# Substitutions in a minibinder against a response regulator receiver protein

The target was a response regulator receiver protein from Desulfovibrionaceae.

Target sequence: MSNKEISEMKLLVAEDSRPVMLVLKTYIKQLGIEPEYAESGTVAFDKLSSNKFDLAFMDVHMPEMDGREVVSRVREDGTTIPIIAMTTGDDPELLVSCLDAGYNSFLLKPIQKDELTQIIIKFHKKMN

Starting binder sequence: MSNVLARRVRNRSPAEKRRILKRYLDDMPETFRRVMVARGVIPALAEYLGVDADDLRRLAGVD

The predicted pose of the binder on its target:
Amino acid sequence: MSNKEISEMKLLVAEDSRPVMLVLKTYIKQLGIEPEYAESGTVAFDKLSSNKFDLAFMDVHMPEMDGREVVSRVREDGTTIPIIAMTTGDDPELLVSCLDAGYNSFLLKPIQKDELTQIIIKFHKKMN
Amino acid sequence: MSNVLARRVRNRSPAEKRRILKRYLDDMPETFRRVMVARGVIPALAEYLGVDADDLRRLAGVD
């Protein structure tokens, strides 16, 4: 069994809104995690393709490369880590298309600290 | 293109599908599962996966 500490998790946060990203970084750092950041889908794709992560949080709507396109491409390349969508949840067809692209779970925007923390803890437990 | 959830439930018995789908739904926050029920996501997902919508709604476990 892995005994990886939660603070040792390698997280990617893909979010193009700077205020939202700063809030997420603050919440995640309270768990002792220093996340990597991607401000666009293109950067998120590049990072997921070249680095190892344990968990990713990825906005669905990003300029240039949509989060669904990023996820579907990395799944085709063999990436299996959990990828959590960040979305407003307004459109059932969008949510189905996210699952089809390969997202594993969802957080509703605006992101609440307790929900973010619990999903990190949950996926950390699944690693061990 | 990989359709992770659809691939996992394809050609499974109803009991196996329920176990796989319950794990997926349990990985989602309760607040999001409530949105899925309230916004009609459950019927759309059930149609996409070829499963019974009432069964999927019960698996979401928000009542």

Every structure and binding outcome here was computed, and none was measured.

1. The starting design was the first template, the best design so far, on which each variant was built. F32->Y added a hydroxyl to a helix 3 ring that rested against target L95, F106 and L108. With this substitution, predicted binding suffered. No reliable pose emerged, but a plausible reason is that this greasy patch offered the hydroxyl no hydrogen-bonding partner.

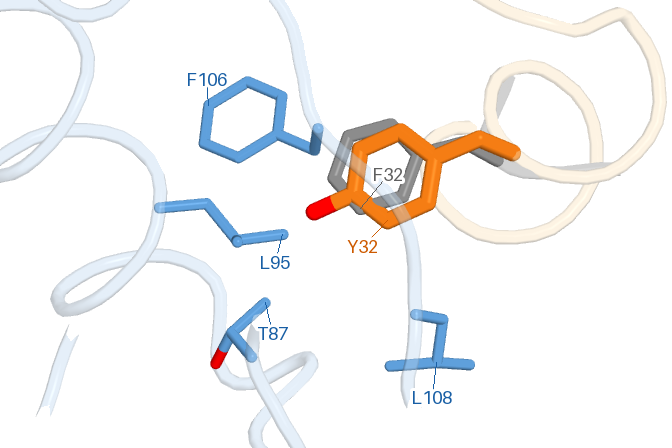
F32->Y is shown with the old side chain in gray, the new one in orange, and target T87, L95, F106 and L108 in blue. Here and below, any dashes link polar atoms that lie close in one sampled model; the discussion ignores those that don't recur across predictions.

2. F32->E put a carboxylate in place of the same ring beside target L95, F106 and L108. The result was predicted to be a far looser binder than the template, and it could not be placed with confidence. Burying a charge among nonpolar side chains probably cost even more than burying a hydroxyl.

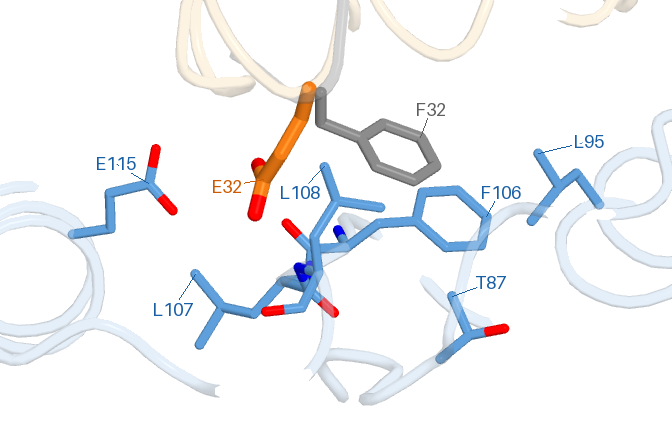
F32->E is overlaid on the template's pose, near target L95, F106, L107, L108 and E115.

3. L45->G removed a helix 4 side chain that leaned on target L99. In the predictions, the variant underperformed the template, and its position was uncertain. Glycine offers no side chain for packing and tends to loosen helices, so either effect may have contributed.

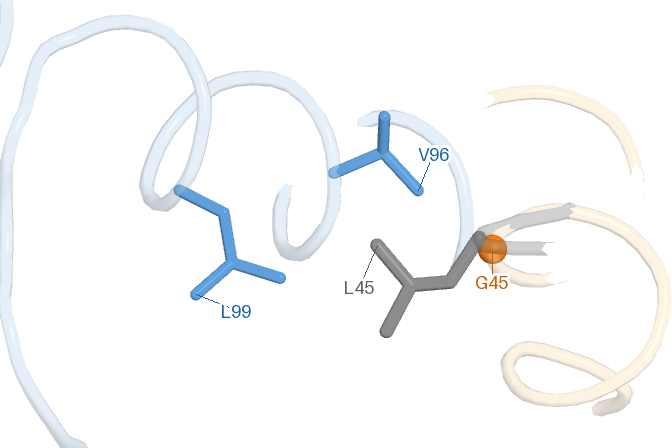
L45->G is shown beside target V96 and L99.

4. R39->H replaced a helix 3 arginine that formed a salt bridge with target D90 and a hydrogen bond to the backbone of target G89. Computed affinity declined relative to the template. Histidine is shorter and mostly uncharged, but without a dependable pose it was unclear whether losing the arginine or adding the ring was responsible.

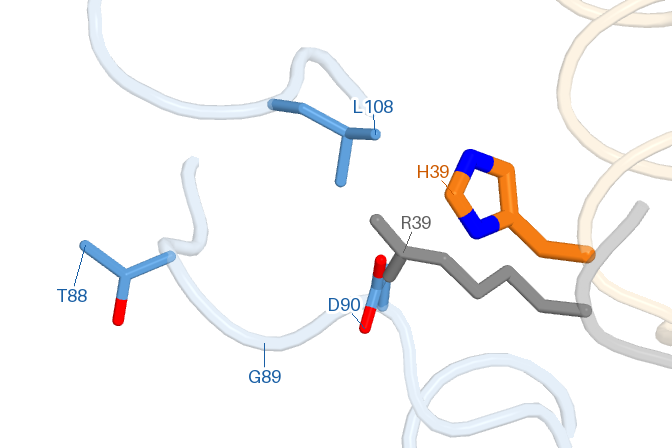
R39->H appears with target T88, G89, D90 and L108.

5. V4->I, D27->H and V41->I came together. Binder V4 grazed target G102, and V41 sat against target P92 and L95. Binder D27, in helix 2, made a backbone hydrogen bond to target S105, touched F123 and formed a salt bridge with K126. Modelling placed the variant below the template, with no clear binding arrangement. Losing the negative charge beside K126 could have mattered, though the substitutions were not separated.

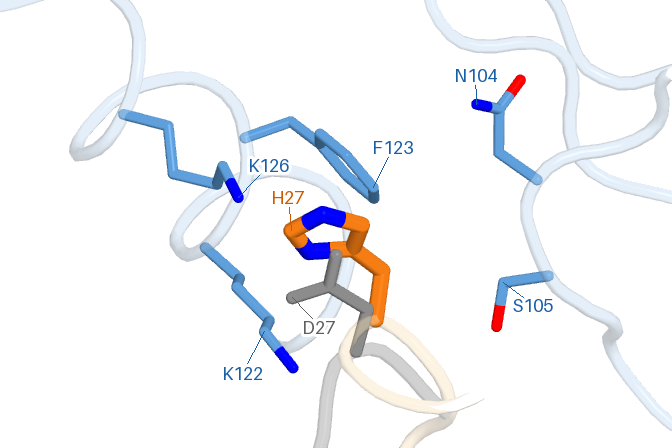
D27->H is shown among target N104, S105, K122, F123 and K126.

6. D27->T, V35->L and V41->L changed the aspartate paired with target K126, a helix 3 valine touching target L108, and the helix 4 valine against target P92 and L95. Predicted binding went down, and the new contacts could not be established. Threonine cannot form a salt bridge, but either larger leucine might also have fitted poorly.

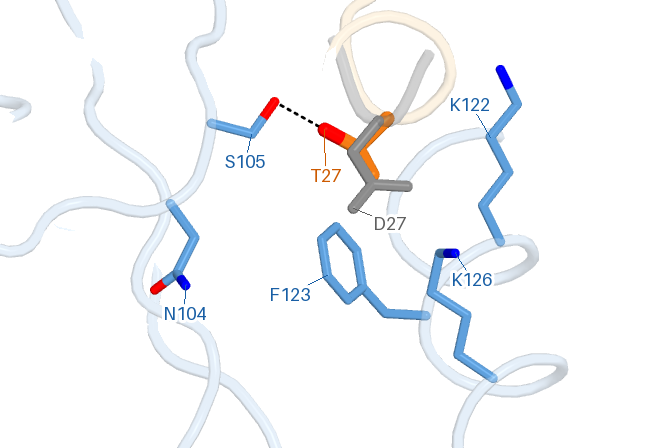
D27->T appears alongside target N104, S105, K122, F123 and K126.

7. R39->P exchanged the arginine that reached target G89 and D90 for proline. Predicted binding was essentially unaffected, and the template was kept. The proline only brushed target P92, and the binder shifted. Its T31 gained contact with target L107, its R34 a salt bridge with E115, and its V35 contact with L95. Meanwhile, binder D27 lost its links to target S105 and F123, and binder M28 left F106. The new contacts may have offset the losses, suggesting that the arginine was dispensable if the binder could settle differently.

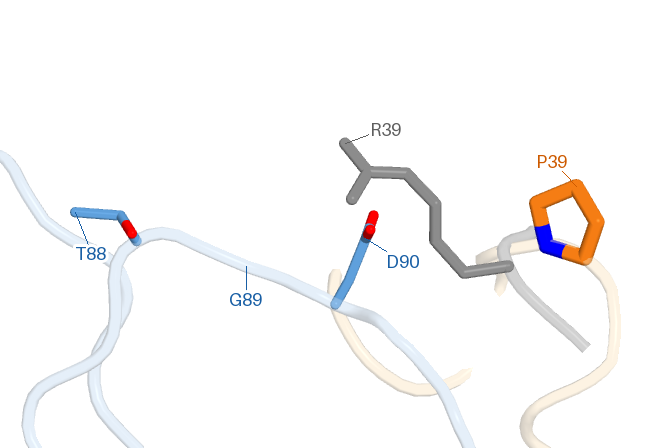
R39->P is shown near target T88, G89 and D90.

8. V4->Q put a longer, polar side chain in helix 1, where valine had only skimmed target G102. The variant was predicted to bind about as tightly as the template and was not carried forward. Glutamine lay at the fringes of target S72, R75, D100 and A101, apparently touching them too lightly to matter.

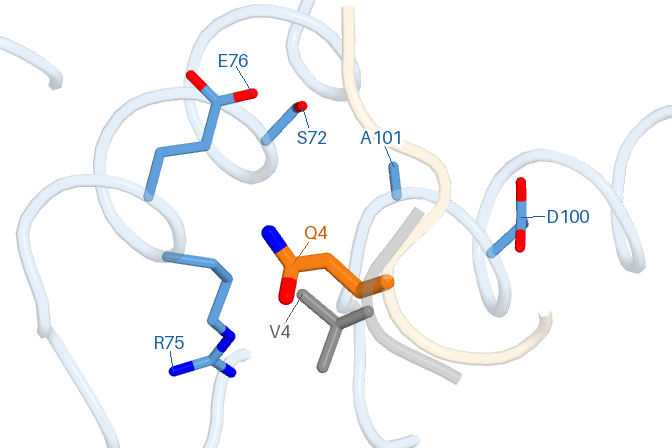
V4->Q is shown near target S72, R75, E76, D100 and A101, with the old binder laid onto the new pose.

9. D27->Y changed only the aspartate that engaged target S105, F123 and K126. In predicted binding, it fell short of the template, and no trustworthy pose was found. Tyrosine is bulky and neutral, so it probably suited the neighborhood of target lysines K122 and K126 less well than a small acid did.

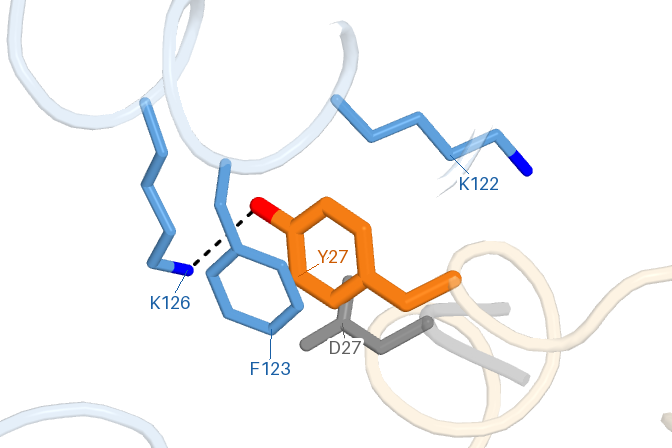
D27->Y appears with target K122, F123 and K126.

10. D27->I tried a branched, nonpolar side chain in place of that salt bridge to target K126. Modelled affinity dropped relative to the template, again without a settled pose. Histidine, threonine, tyrosine and isoleucine all lack aspartate's negative charge, and the two single substitutions gave the clearest reason to think that the charge helped.

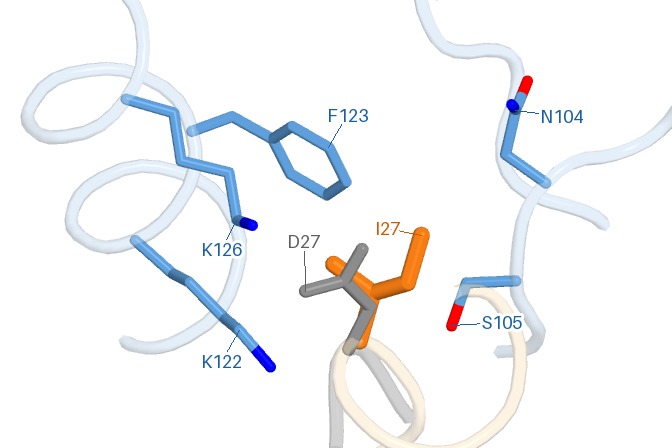
D27->I is shown beside target N104, S105, K122, F123 and K126.

11. M1->H, P29->W and G40->E altered three loop residues with only glancing contacts. Binder M1 lay near target E76, P29 near target S105, F106, L107, E115 and I119, and G40 near target P92. The prediction put this variant far below the template and left its placement unresolved. Proline and glycine often shape turns, so replacing them may have disturbed the arrangement of the helices, although no one substitution could be blamed.

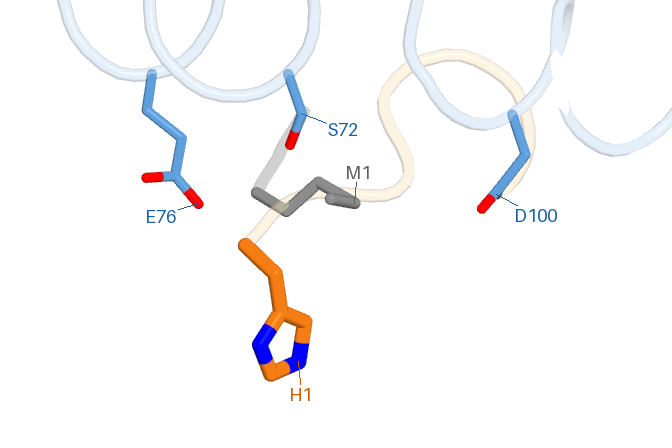
M1->H appears near target S72, E76 and D100.

12. Y48->N shortened a helix 4 residue that lay against target V96 and D100 and hydrogen-bonded to the latter. Expected binding fell, and the model offered no firm pose. Asparagine can make hydrogen bonds too, but it probably lacked both the reach and the broad packing surface of tyrosine.

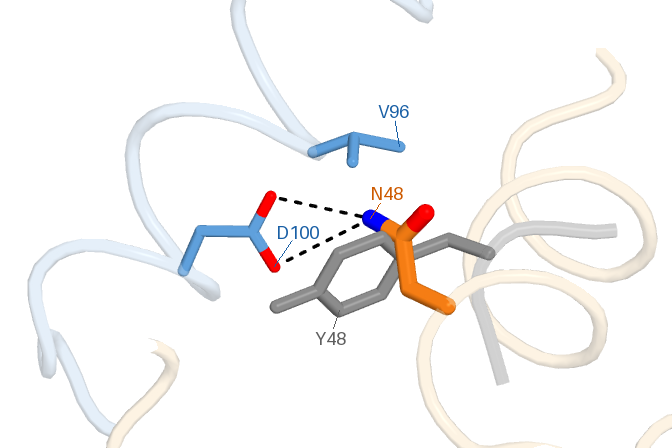
Y48->N is shown with target V96 and D100.

13. G40->V added a branched side chain to the loop between helices 3 and 4, where glycine had grazed target P92. On this change, predicted binding suffered, with no reliable contacts to examine. Glycine can adopt backbone angles that valine finds difficult, so the cost may have arisen within the binder's own turn.

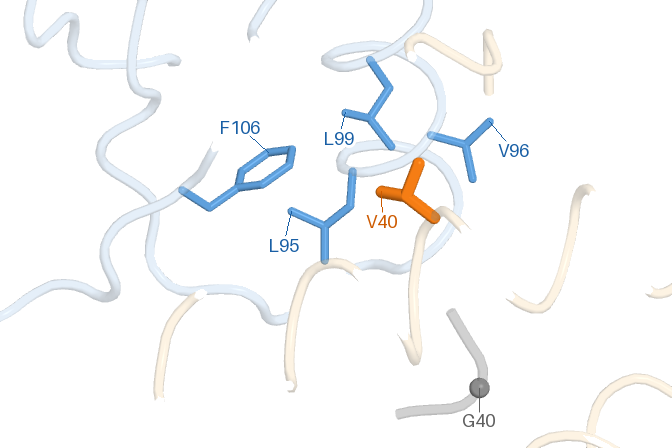
G40->V is overlaid on the template's pose, with target L95, V96, L99 and F106.

14. S2->H, F32->I and V35->L were combined. Binder S2 had touched target R75, F32 had covered target L95, F106 and L108, and V35 had met target L108. The result was predicted to be a tighter binder than the template, and it became the new template. H2 rested on target S72 and hydrogen-bonded to it, I32 contacted target F106, and L35 reached target D90 and L108. Binder V4 also gained a backbone-to-backbone hydrogen bond with target D100 and packing against A101 and G102. Binder T31 lost its packing on target E115, and R39 its hydrogen bond to target G89. A better anchored N-terminus and a repacked, still nonpolar helix 3 may both have helped, but no substitution was isolated.

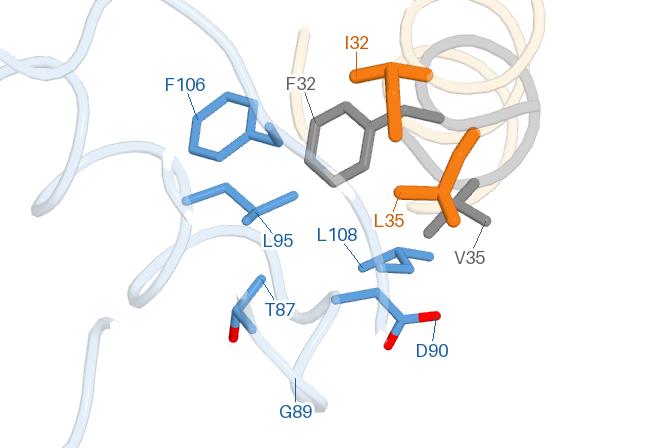
F32->I and V35->L are shown among target T87, G89, D90, L95, F106 and L108.

15. N3->D added a negative charge at a loop position that made a backbone hydrogen bond to target D100. The variant outperformed the template in predicted binding and replaced it. D3 made only faint contact with D100, and binder Y24 gained contact with target L99, while L35 and R39 lost their packing on target L108 and D90, respectively. These contacts did not readily explain the gain, especially with two acids now near each other.

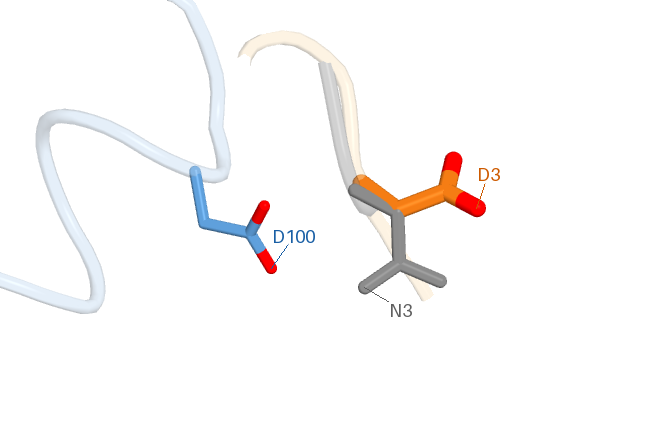
N3->D appears beside target D100.

16. L5->V shortened a helix 1 leucine that nestled against target L99. Computed affinity declined sharply relative to the template, and no convincing pose remained. Valine has less reach and is less comfortable in a helix, so it may have both missed L99 and unsettled the neighboring backbone contacts. The leucine stayed.

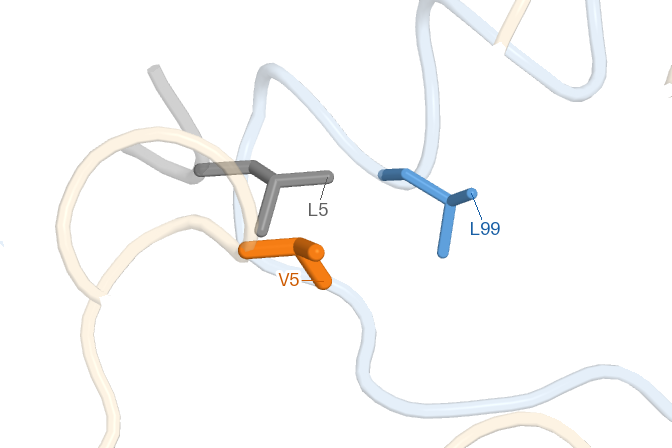
L5->V is shown next to target L99.

17. Y24->K replaced a helix 2 tyrosine that rested on target L99. Modelling placed the variant far above the template, and the substitution was kept. Lysine preserved the L99 contact and added a hydrogen bond to the backbone of target Y103, probably because its long carbon chain could pack while its amine reached a carbonyl. Binder M1 gained contacts with target V96 and S97, and H2 with target R68. Binder V4 lost target G102, D27 lost its backbone hydrogen bond to target S105, and M28 lost target F106, so the benefit may partly reflect a wider adjustment.

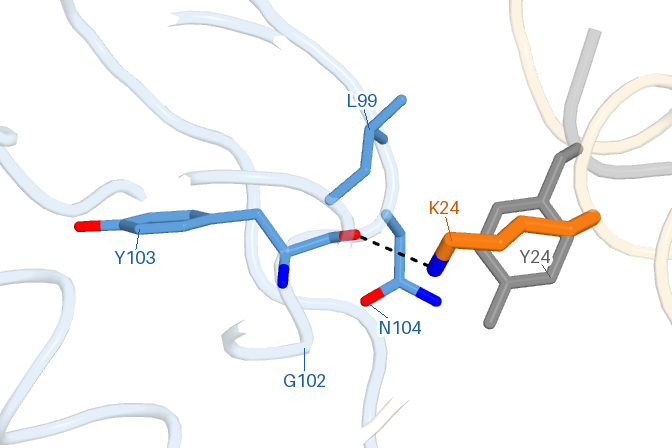
Y24->K appears with target L99, G102, Y103 and N104.

The best design was variant 17, carrying S2->H, N3->D, Y24->K, F32->I and V35->L. It was predicted to bind far better than the starting design, with a confidently modelled interface.

Final binder sequence: MHDVLARRVRNRSPAEKRRILKRKLDDMPETIRRLMVARGVIPALAEYLGVDADDLRRLAGVD

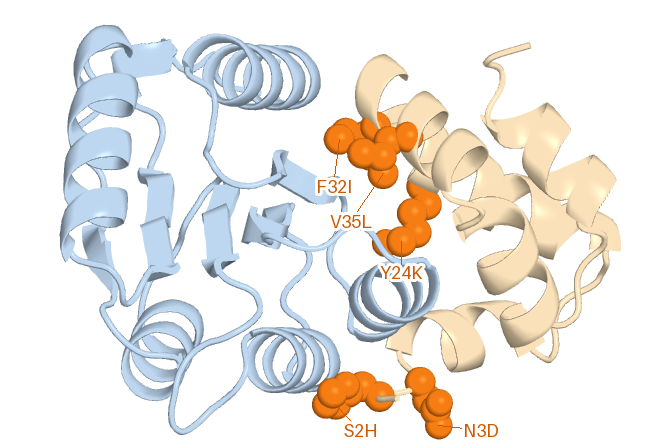
The whole final complex is shown with the target in pale blue, the binder in pale orange, and side chains that differ from the start as orange spheres.

The predictions favored a binder that covered the target's nonpolar surface at L95, V96, L99, F106 and L108. In the final model, binder L5, M28, I32, L35, M36, V41 and L45 supplied much of that cover. Position 5 preferred leucine to valine, position 45 preferred leucine to glycine, and position 32 did best with a fully nonpolar side chain.

Around that patch, the predictions favored well-placed polar groups: a lysine at binder position 24 reaching the backbone of target Y103, an aspartate at 27 pairing with target K126, and a tyrosine at 48 bonding to target D100. The backbone of binder residues 3 to 6 also held D100, while H2 lay against the target helix bearing R68 and S72. The changes to avoid, on this computed evidence, were polar groups at 32, neutral replacements at 27, shorter side chains at 5, 45 and 48, histidine at 39, and added bulk at the loop glycine G40.